# A helical minibinder against a Neoehrlichia DUF3168 protein

The target was a DUF3168 domain-containing protein from Neoehrlichia.

Target sequence: MILINEAYQLILNLLKSDKNISSIVTEVYAQLPKKSSLPCICLHVNSCKMVNTFSNVALEVYLTCNVYSYSIDDTFIIIDYIKRLLDGYIFNKFSMMYRLIFKRYHNTYHNDSTLYSSIEFLLLIQ

Starting binder: NSSSSRYDMMRRLAKLMKAQIEFKKKFDKKMEELSEELEKEDSEETRRRMEEAWEEFEEFSAKIDAKAEKILEESS

Predicted structure:
Amino acid sequence: MILINEAYQLILNLLKSDKNISSIVTEVYAQLPKKSSLPCICLHVNSCKMVNTFSNVALEVYLTCNVYSYSIDDTFIIIDYIKRLLDGYIFNKFSMMYRLIFKRYHNTYHNDSTLYSSIEFLLLIQ
Amino acid sequence: NSSSSRYDMMRRLAKLMKAQIEFKKKFDKKMEELSEELEKEDSEETRRRMEEAWEEFEEFSAKIDAKAEKILEESS
């Protein structure tokens, strides 16, 4: 759990510090507040699974970026920026290798004035 | 002979495990070196090399897993 939390914080900081995302997103949250500033991103861990094979032991962590906005055009731009930033991102920490892999995009409309979309990644830890 | 077949199975699996361990050592070392390069300067070339190295490791590991599975199936 400590490895997952550290990776989560690193990824959260990547999203917060990216110039492209910062130019259109007002806030990146770990936990969505009751009154959030839009457009915003909320990063959360869906699940964690250990995978064992003859050759390797790995952790598979499923992460979701939820994107909230007033505009469908902004939503597509933000999703594209997130995908460009995270897909294929590799880092080394605590003697472990981490790789982010894009999995899927979901577009879910919520409320008349607010759009909700999700982009899902696999975080592979080896 | 059952004993002979079992020894051969164990010998073949041990060779696969040794190959995987040696490959992983090289992979880990290469990734550590590339990660140090990224800390000095974040470049697209270094990131592409890390992606290539990781893909090579996954391809090698998949081949090892496939061979091990076949050996185990032959012995069951």

Every structure and outcome described here was computed, and none was confirmed by experiment.

## The second helix and its target neighbours

The first mutant changed E to D at position 55, in the binder's second helix, where the glutamate formed a salt bridge with target R99. Its predicted affinity was higher than that of the starting design, and it became the incumbent. Aspartate kept the bridge, perhaps holding the charge in place with less flexibility.

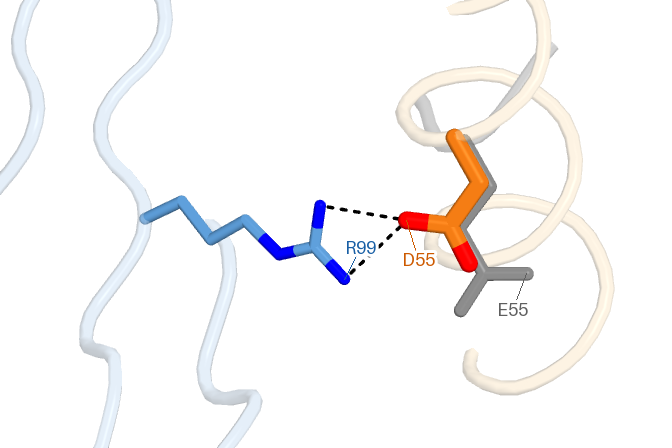
E to D at position 55 beside target R99, with the old side chain gray, the new one orange and target residues blue. Throughout, dashed lines are the polar contacts of just the one model drawn; the text follows the consensus of the predictions, so the two can differ.

Farther along that helix, E to Q at position 69 replaced a residue with no steady target contact. The modelled bond with the target was about as strong as the incumbent's, and the swap was not kept. Glutamine made no lasting contact either, so the charge probably mattered little.

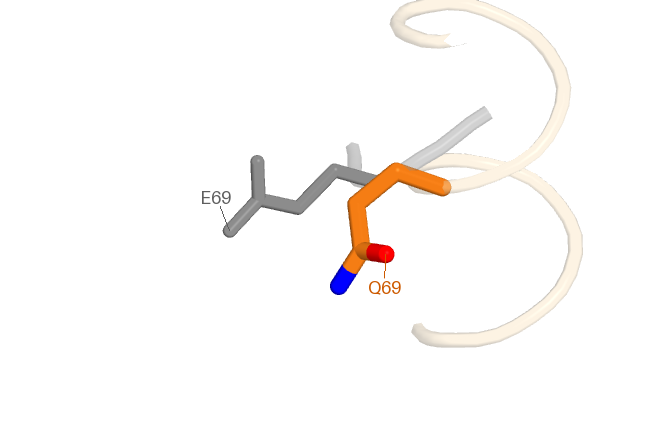
E to Q at position 69, with no target residue close enough to draw.

S to Y at position 61, also in the second helix, replaced a serine whose backbone hydrogen-bonded to target S55. The prediction was for greatly weakened binding relative to the incumbent. No reliable placement emerged, possibly because the ring found too little room beside the target loop.

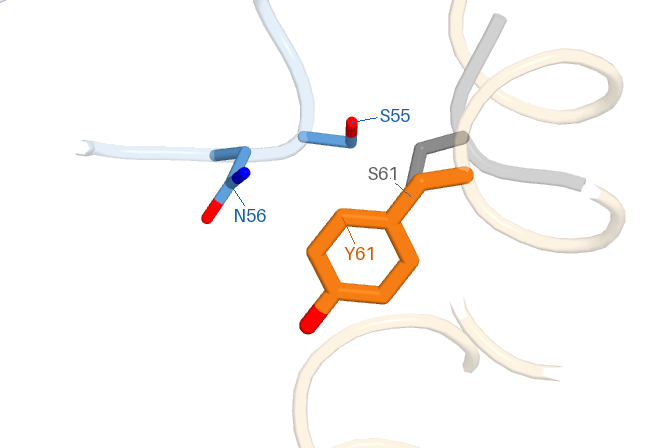
S to Y at position 61, with target S55 and N56.

Nearby, F to N at position 57 removed a ring that rested against target N56. Against the incumbent, predicted binding was roughly a tie, and the swap was set aside. Asparagine had no stable contact, suggesting that the ring contributed little at this stage.

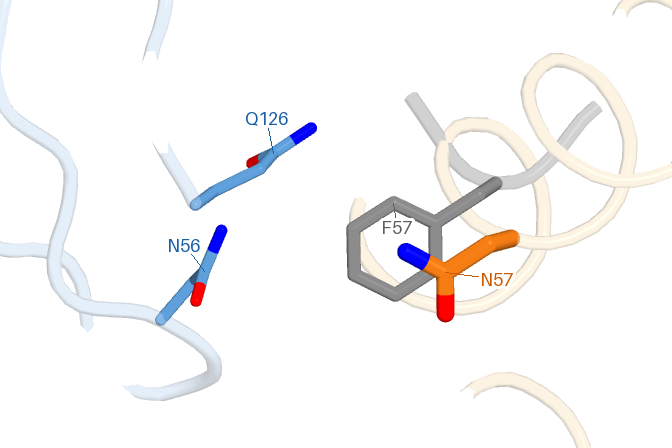
F to N at position 57, with target N56 and Q126.

## The two helices along the target's strands and loop

One mutant combined K to L at position 24 in the first helix with R to S at position 47 and E to L at position 58 in the second. K24 had grazed target N56, R47 had lain against target Y89, and E58 had brushed target L124 and Q126. The interface was predicted to bind worse than the incumbent's. Its geometry was uncertain, and no swap could be blamed individually.

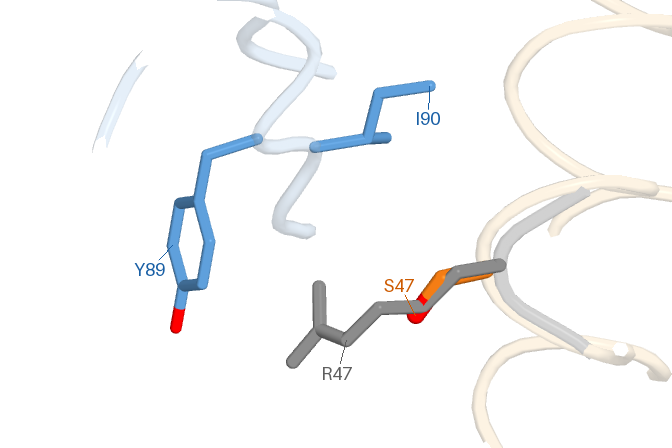
R to S at position 47, laid onto the earlier design's pose, with target Y89 and I90.

In the first helix, Q to A at position 20 removed a side chain that touched target S55 and hydrogen-bonded to its backbone. Predicted affinity stayed about level with the incumbent, which was retained. Alanine still met S55, so the hydrogen bond seemed dispensable.

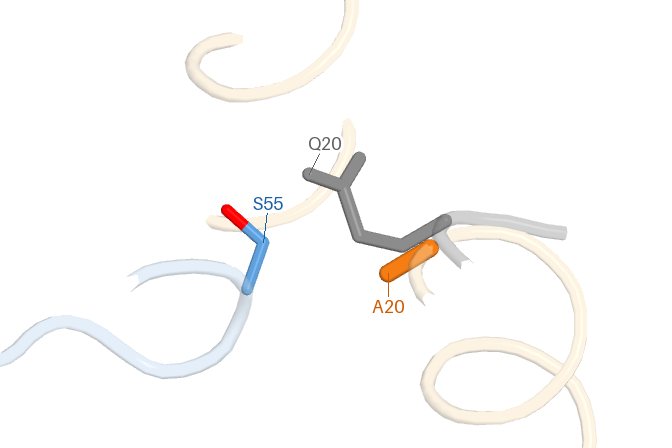
Q to A at position 20, with target S55.

Q to E at position 20 put an acid in place of the same S55-bound glutamine. Computed affinity was far lower than the incumbent's, and the binder had no dependable pose. Since alanine was tolerated, the likely trouble was a poorly solvated charge against the loop.

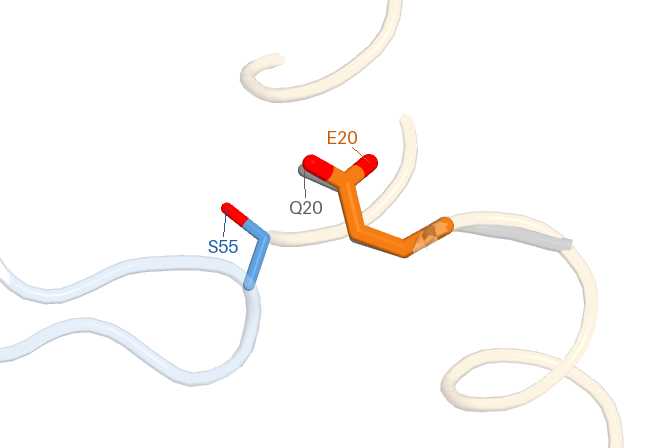
Q to E at position 20, with target S55.

M to Y at position 50, in the second helix, altered a side chain packed against target I90. The modelled association was much weaker than the incumbent's. The complex could not be placed with confidence; a rigid ring may have fitted poorly where methionine could bend.

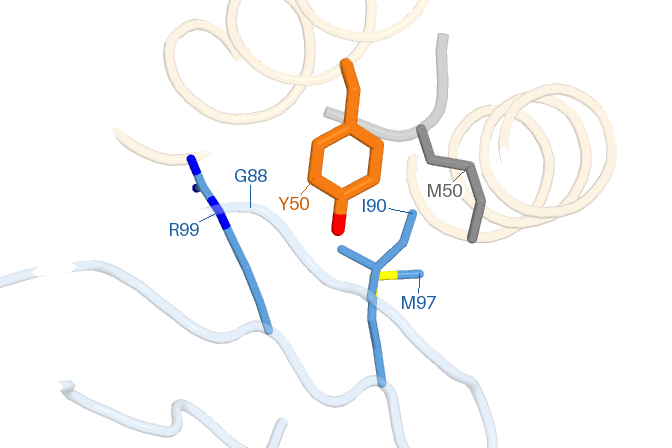
M to Y at position 50, with target G88, I90, M97 and R99.

## The first helix and target F54

Two first-helix swaps came together, M to K at position 17 and D to L at position 28. M17 had leaned on target F54, while D28 had no steady partner. Predicted binding improved, and this mutant became the incumbent. K17 preserved the packing and hydrogen-bonded to the F54 backbone, L28 grazed target M97 and Q126, and binder K24 gained a hydrogen bond to target N56. Lysine plausibly suited the loop by combining a nonpolar stem with a donor tip, although either swap could have produced the gain.

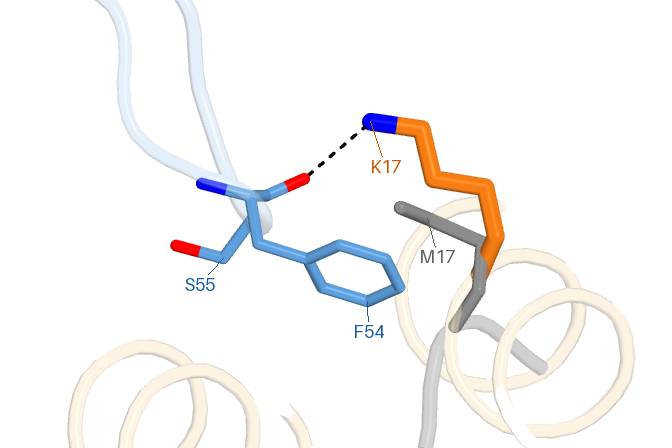
M to K at position 17, with target F54 and S55.

In the same helix, L to E at position 16 accompanied K to R at position 24. L16 had contacted target F54, and K24 had bonded to target N56. The predicted advantage went to the mutant, which replaced the incumbent. E16 still touched F54, while R24 hydrogen-bonded to the backbone of target S95 and Q126. Binder L28 settled against target S95 and M97, and binder S35 bonded to target N92. This broader contact may have helped, but neither swap was tested alone.

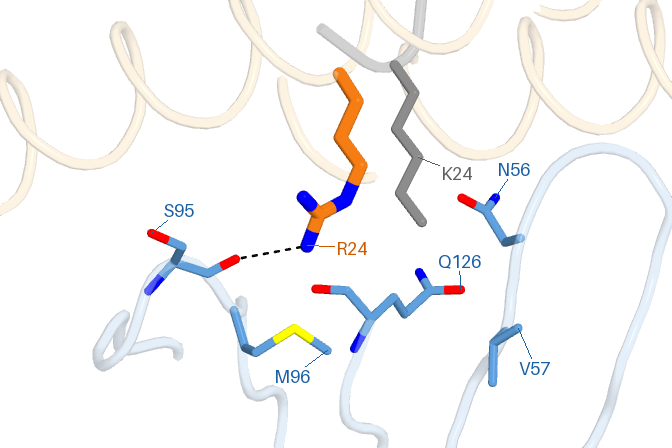
K to R at position 24, with target N56, V57, S95, M96 and Q126.

K to N at position 17 was paired with E to Q at position 58. K17 had engaged both the ring and backbone of target F54, whereas E58 only skimmed target L124 and Q126. The modelled interface bound far worse than the incumbent's and had no trustworthy arrangement. Asparagine may have been too short to replace lysine, though the other swap could also have contributed.

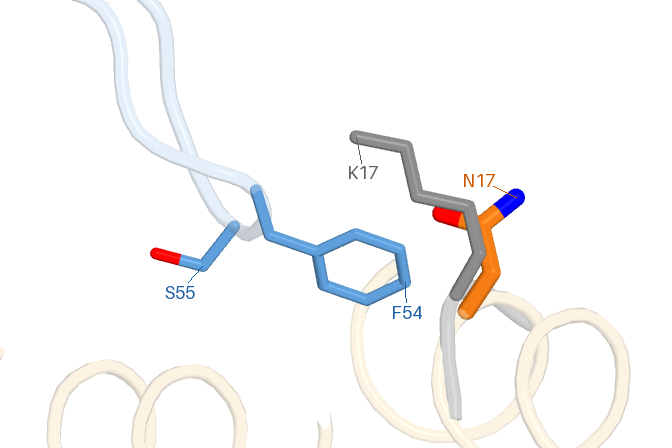
K to N at position 17, laid onto the earlier design's pose, with target F54 and S55.

## Around the F54–S55 loop and target Q126

S to M at position 61 replaced a serine that by then hydrogen-bonded to target N56. Predicted affinity sank far below the incumbent's. M61 packed against target S55 and bonded to it through its own backbone, but the serine's bond was gone and binder F57 left N56. The larger residue may have crowded its existing neighbours.

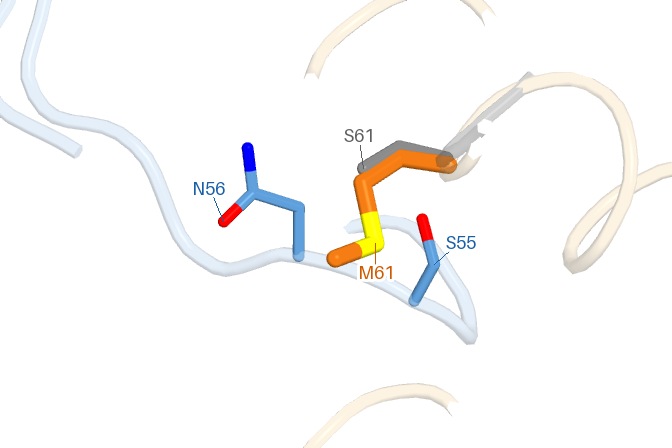
S to M at position 61, with target S55 and N56.

Another mutant joined E to M at position 16 with D to N at position 65, in the second helix. E16 had touched target F54, and D65 had hydrogen-bonded to target T53 and S55 and to the backbone of F54 and S55. Computed affinity was lower than the incumbent's. Both new residues kept those contacts, although binder F57 lost target N56. A neutral amide may have accepted hydrogen bonds less strongly, but the contacts did not settle the cause.

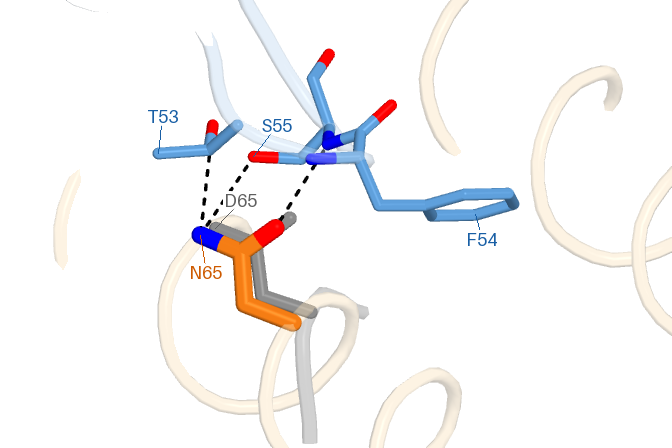
D to N at position 65, with target T53, F54 and S55.

L to I at position 13 and K to F at position 17 changed first-helix residues packed on target F54, with K17 also bonded to its backbone. The predicted attachment was much weaker than the incumbent's. F17 kept the packing but could not supply the hydrogen bond. Binder I13 and E16 lost F54, and binder F57 lost target Q126, although the backbone of binder S61 bonded to target S55. The pair apparently loosened the enclosure around F54.

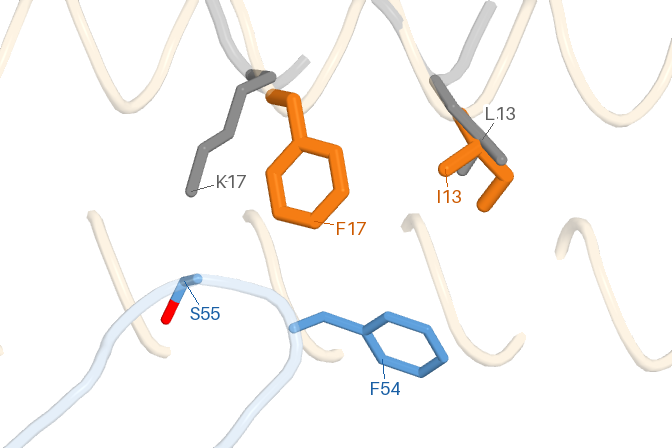
K to F at position 17 and L to I at position 13, with target F54 and S55.

R to Y at position 47 came with F to M at position 57. R47 had only grazed target Y89, while F57 lay against target N56 and Q126. Predicted binding weakened sharply relative to the incumbent. Y47 and M57 merely brushed Y89 and Q126, respectively; binder S35 lost target N92, and binder S61 gained a backbone bond to target S55. Given the earlier tolerance of asparagine at position 57, losing the ring was not a sufficient explanation.

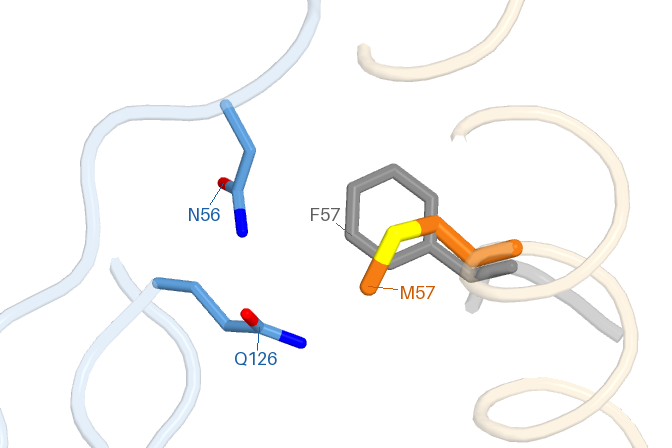
F to M at position 57, with target N56 and Q126.

L to N at position 13 and I to V at position 64, one in each helix, altered residues that packed against target F54 and, for I64, target S55. The computed comparison heavily favored the incumbent. No convincing pose formed, perhaps because the pair withdrew nonpolar surface from around F54.

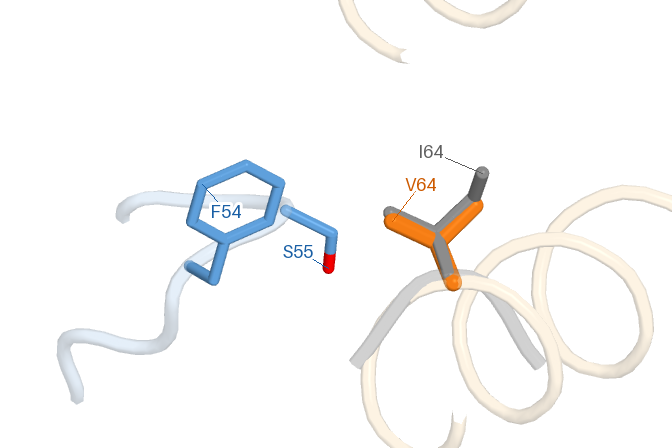
I to V at position 64, laid onto the earlier design's pose, with target F54 and S55.

E to N at position 58 shortened and neutralized a residue in light contact with target L124 and Q126. The interface was predicted to bind worse than the incumbent's. N58 hydrogen-bonded to Q126, but binder F57 no longer packed there. The new bond apparently did not repay the lost packing or charge.

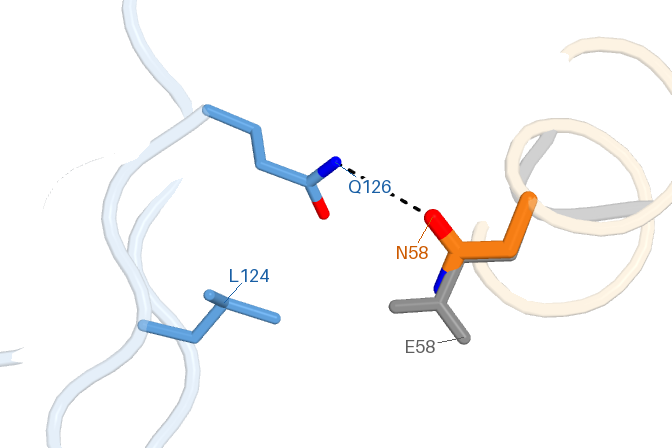
E to N at position 58, with target L124 and Q126.

K to E at position 17 and D to T at position 55 replaced the lysine bonded to the backbone of target F54 and the aspartate paired with target R99. Modelled affinity fell far below the incumbent's. The binder shifted, with E17 touching target M1 and I4 and bonding to the backbone of target I2 and L3. T55 had no steady partner, and binder W54 lost target L124. Removing both polar anchors probably unsettled the original pose.

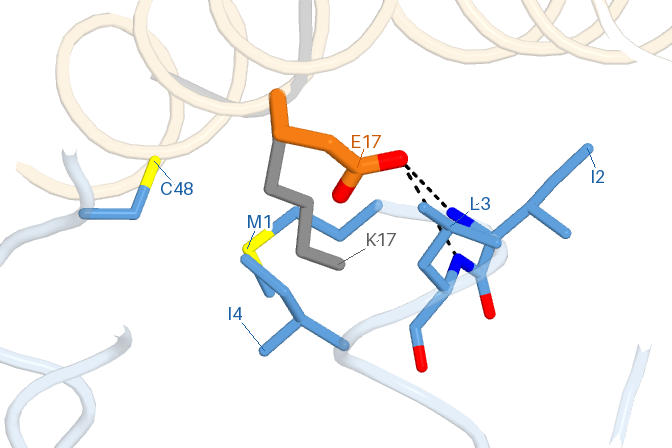
K to E at position 17, with the old binder laid onto the new pose, and target M1, I2, L3, I4 and C48.

A further mutant combined Q to A at position 20, R to K at position 24 and S to M at position 61. Q20 had packed on target S55 and bonded to its backbone and to target N56. R24 had bonded to the backbone of target S95 and Q126, and S61 to N56. Predicted affinity was higher than the incumbent's, and all three swaps were kept.

A20 and M61 both packed on S55, with M61 adding a backbone bond. K24 lay against N56 and hydrogen-bonded to it and to the backbone of target V57. Binder F27, L28 and S35 lost contacts with target M97, S95 and N92, respectively. Because M61 alone had fared so poorly, alanine may have made room for it while lysine took over at N56, though no mutant isolated either effect.

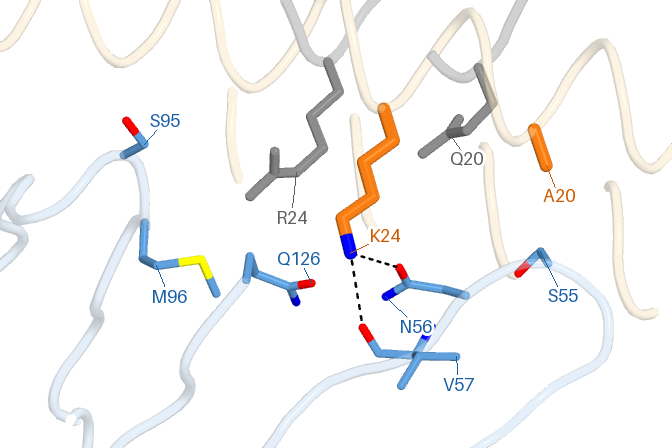
R to K at position 24 and Q to A at position 20, with target S55, N56, V57, S95, M96 and Q126.

## The whole interface

That mutant was the best design overall, with a confidently modelled interface and far better predicted binding than the start. It carried E16, K17, A20, L28, D55 and M61, with position 24 restored to lysine.

Final binder: NSSSSRYDMMRRLAKEKKAAIEFKKKFLKKMEELSEELEKEDSEETRRRMEEAWDEFEEFMAKIDAKAEKILEESS

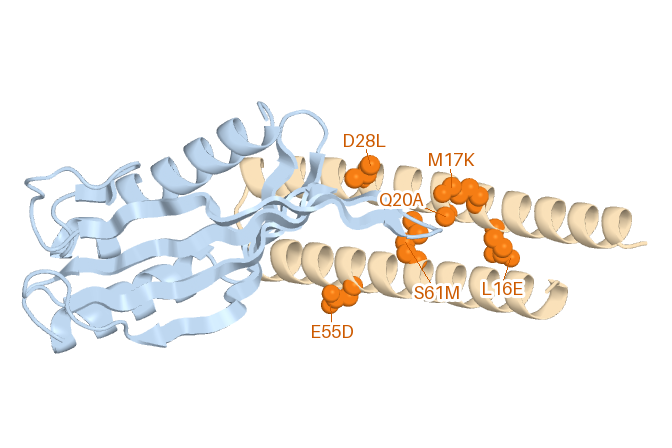
The final complex, with the target pale blue, the binder pale orange and side chains that differ from the start as orange spheres.

The predictions favored enclosing target F54 with binder L13, I64, A68 and the stems of E16 and K17, while K17 and D65 supplied hydrogen bonds to the loop. Around target S55 and N56, they favored small A20, flexible M61 and hydrogen-bonding K24 as a set. On the strands, nonpolar binder L28, M31, M50 and W54 covered the patch at target I90 and M97, binder F27 and F57 met target Q126, and a short acid at position 55 paired with target R99. W54 was never varied, so its importance rested on its contacts alone.

The predictions argued against an acid at binder position 20, tyrosine at 50 or 61, methionine at 61 without accompanying changes, and asparagine at 58. They also disfavored combinations that removed K17 or thinned the packing around target F54.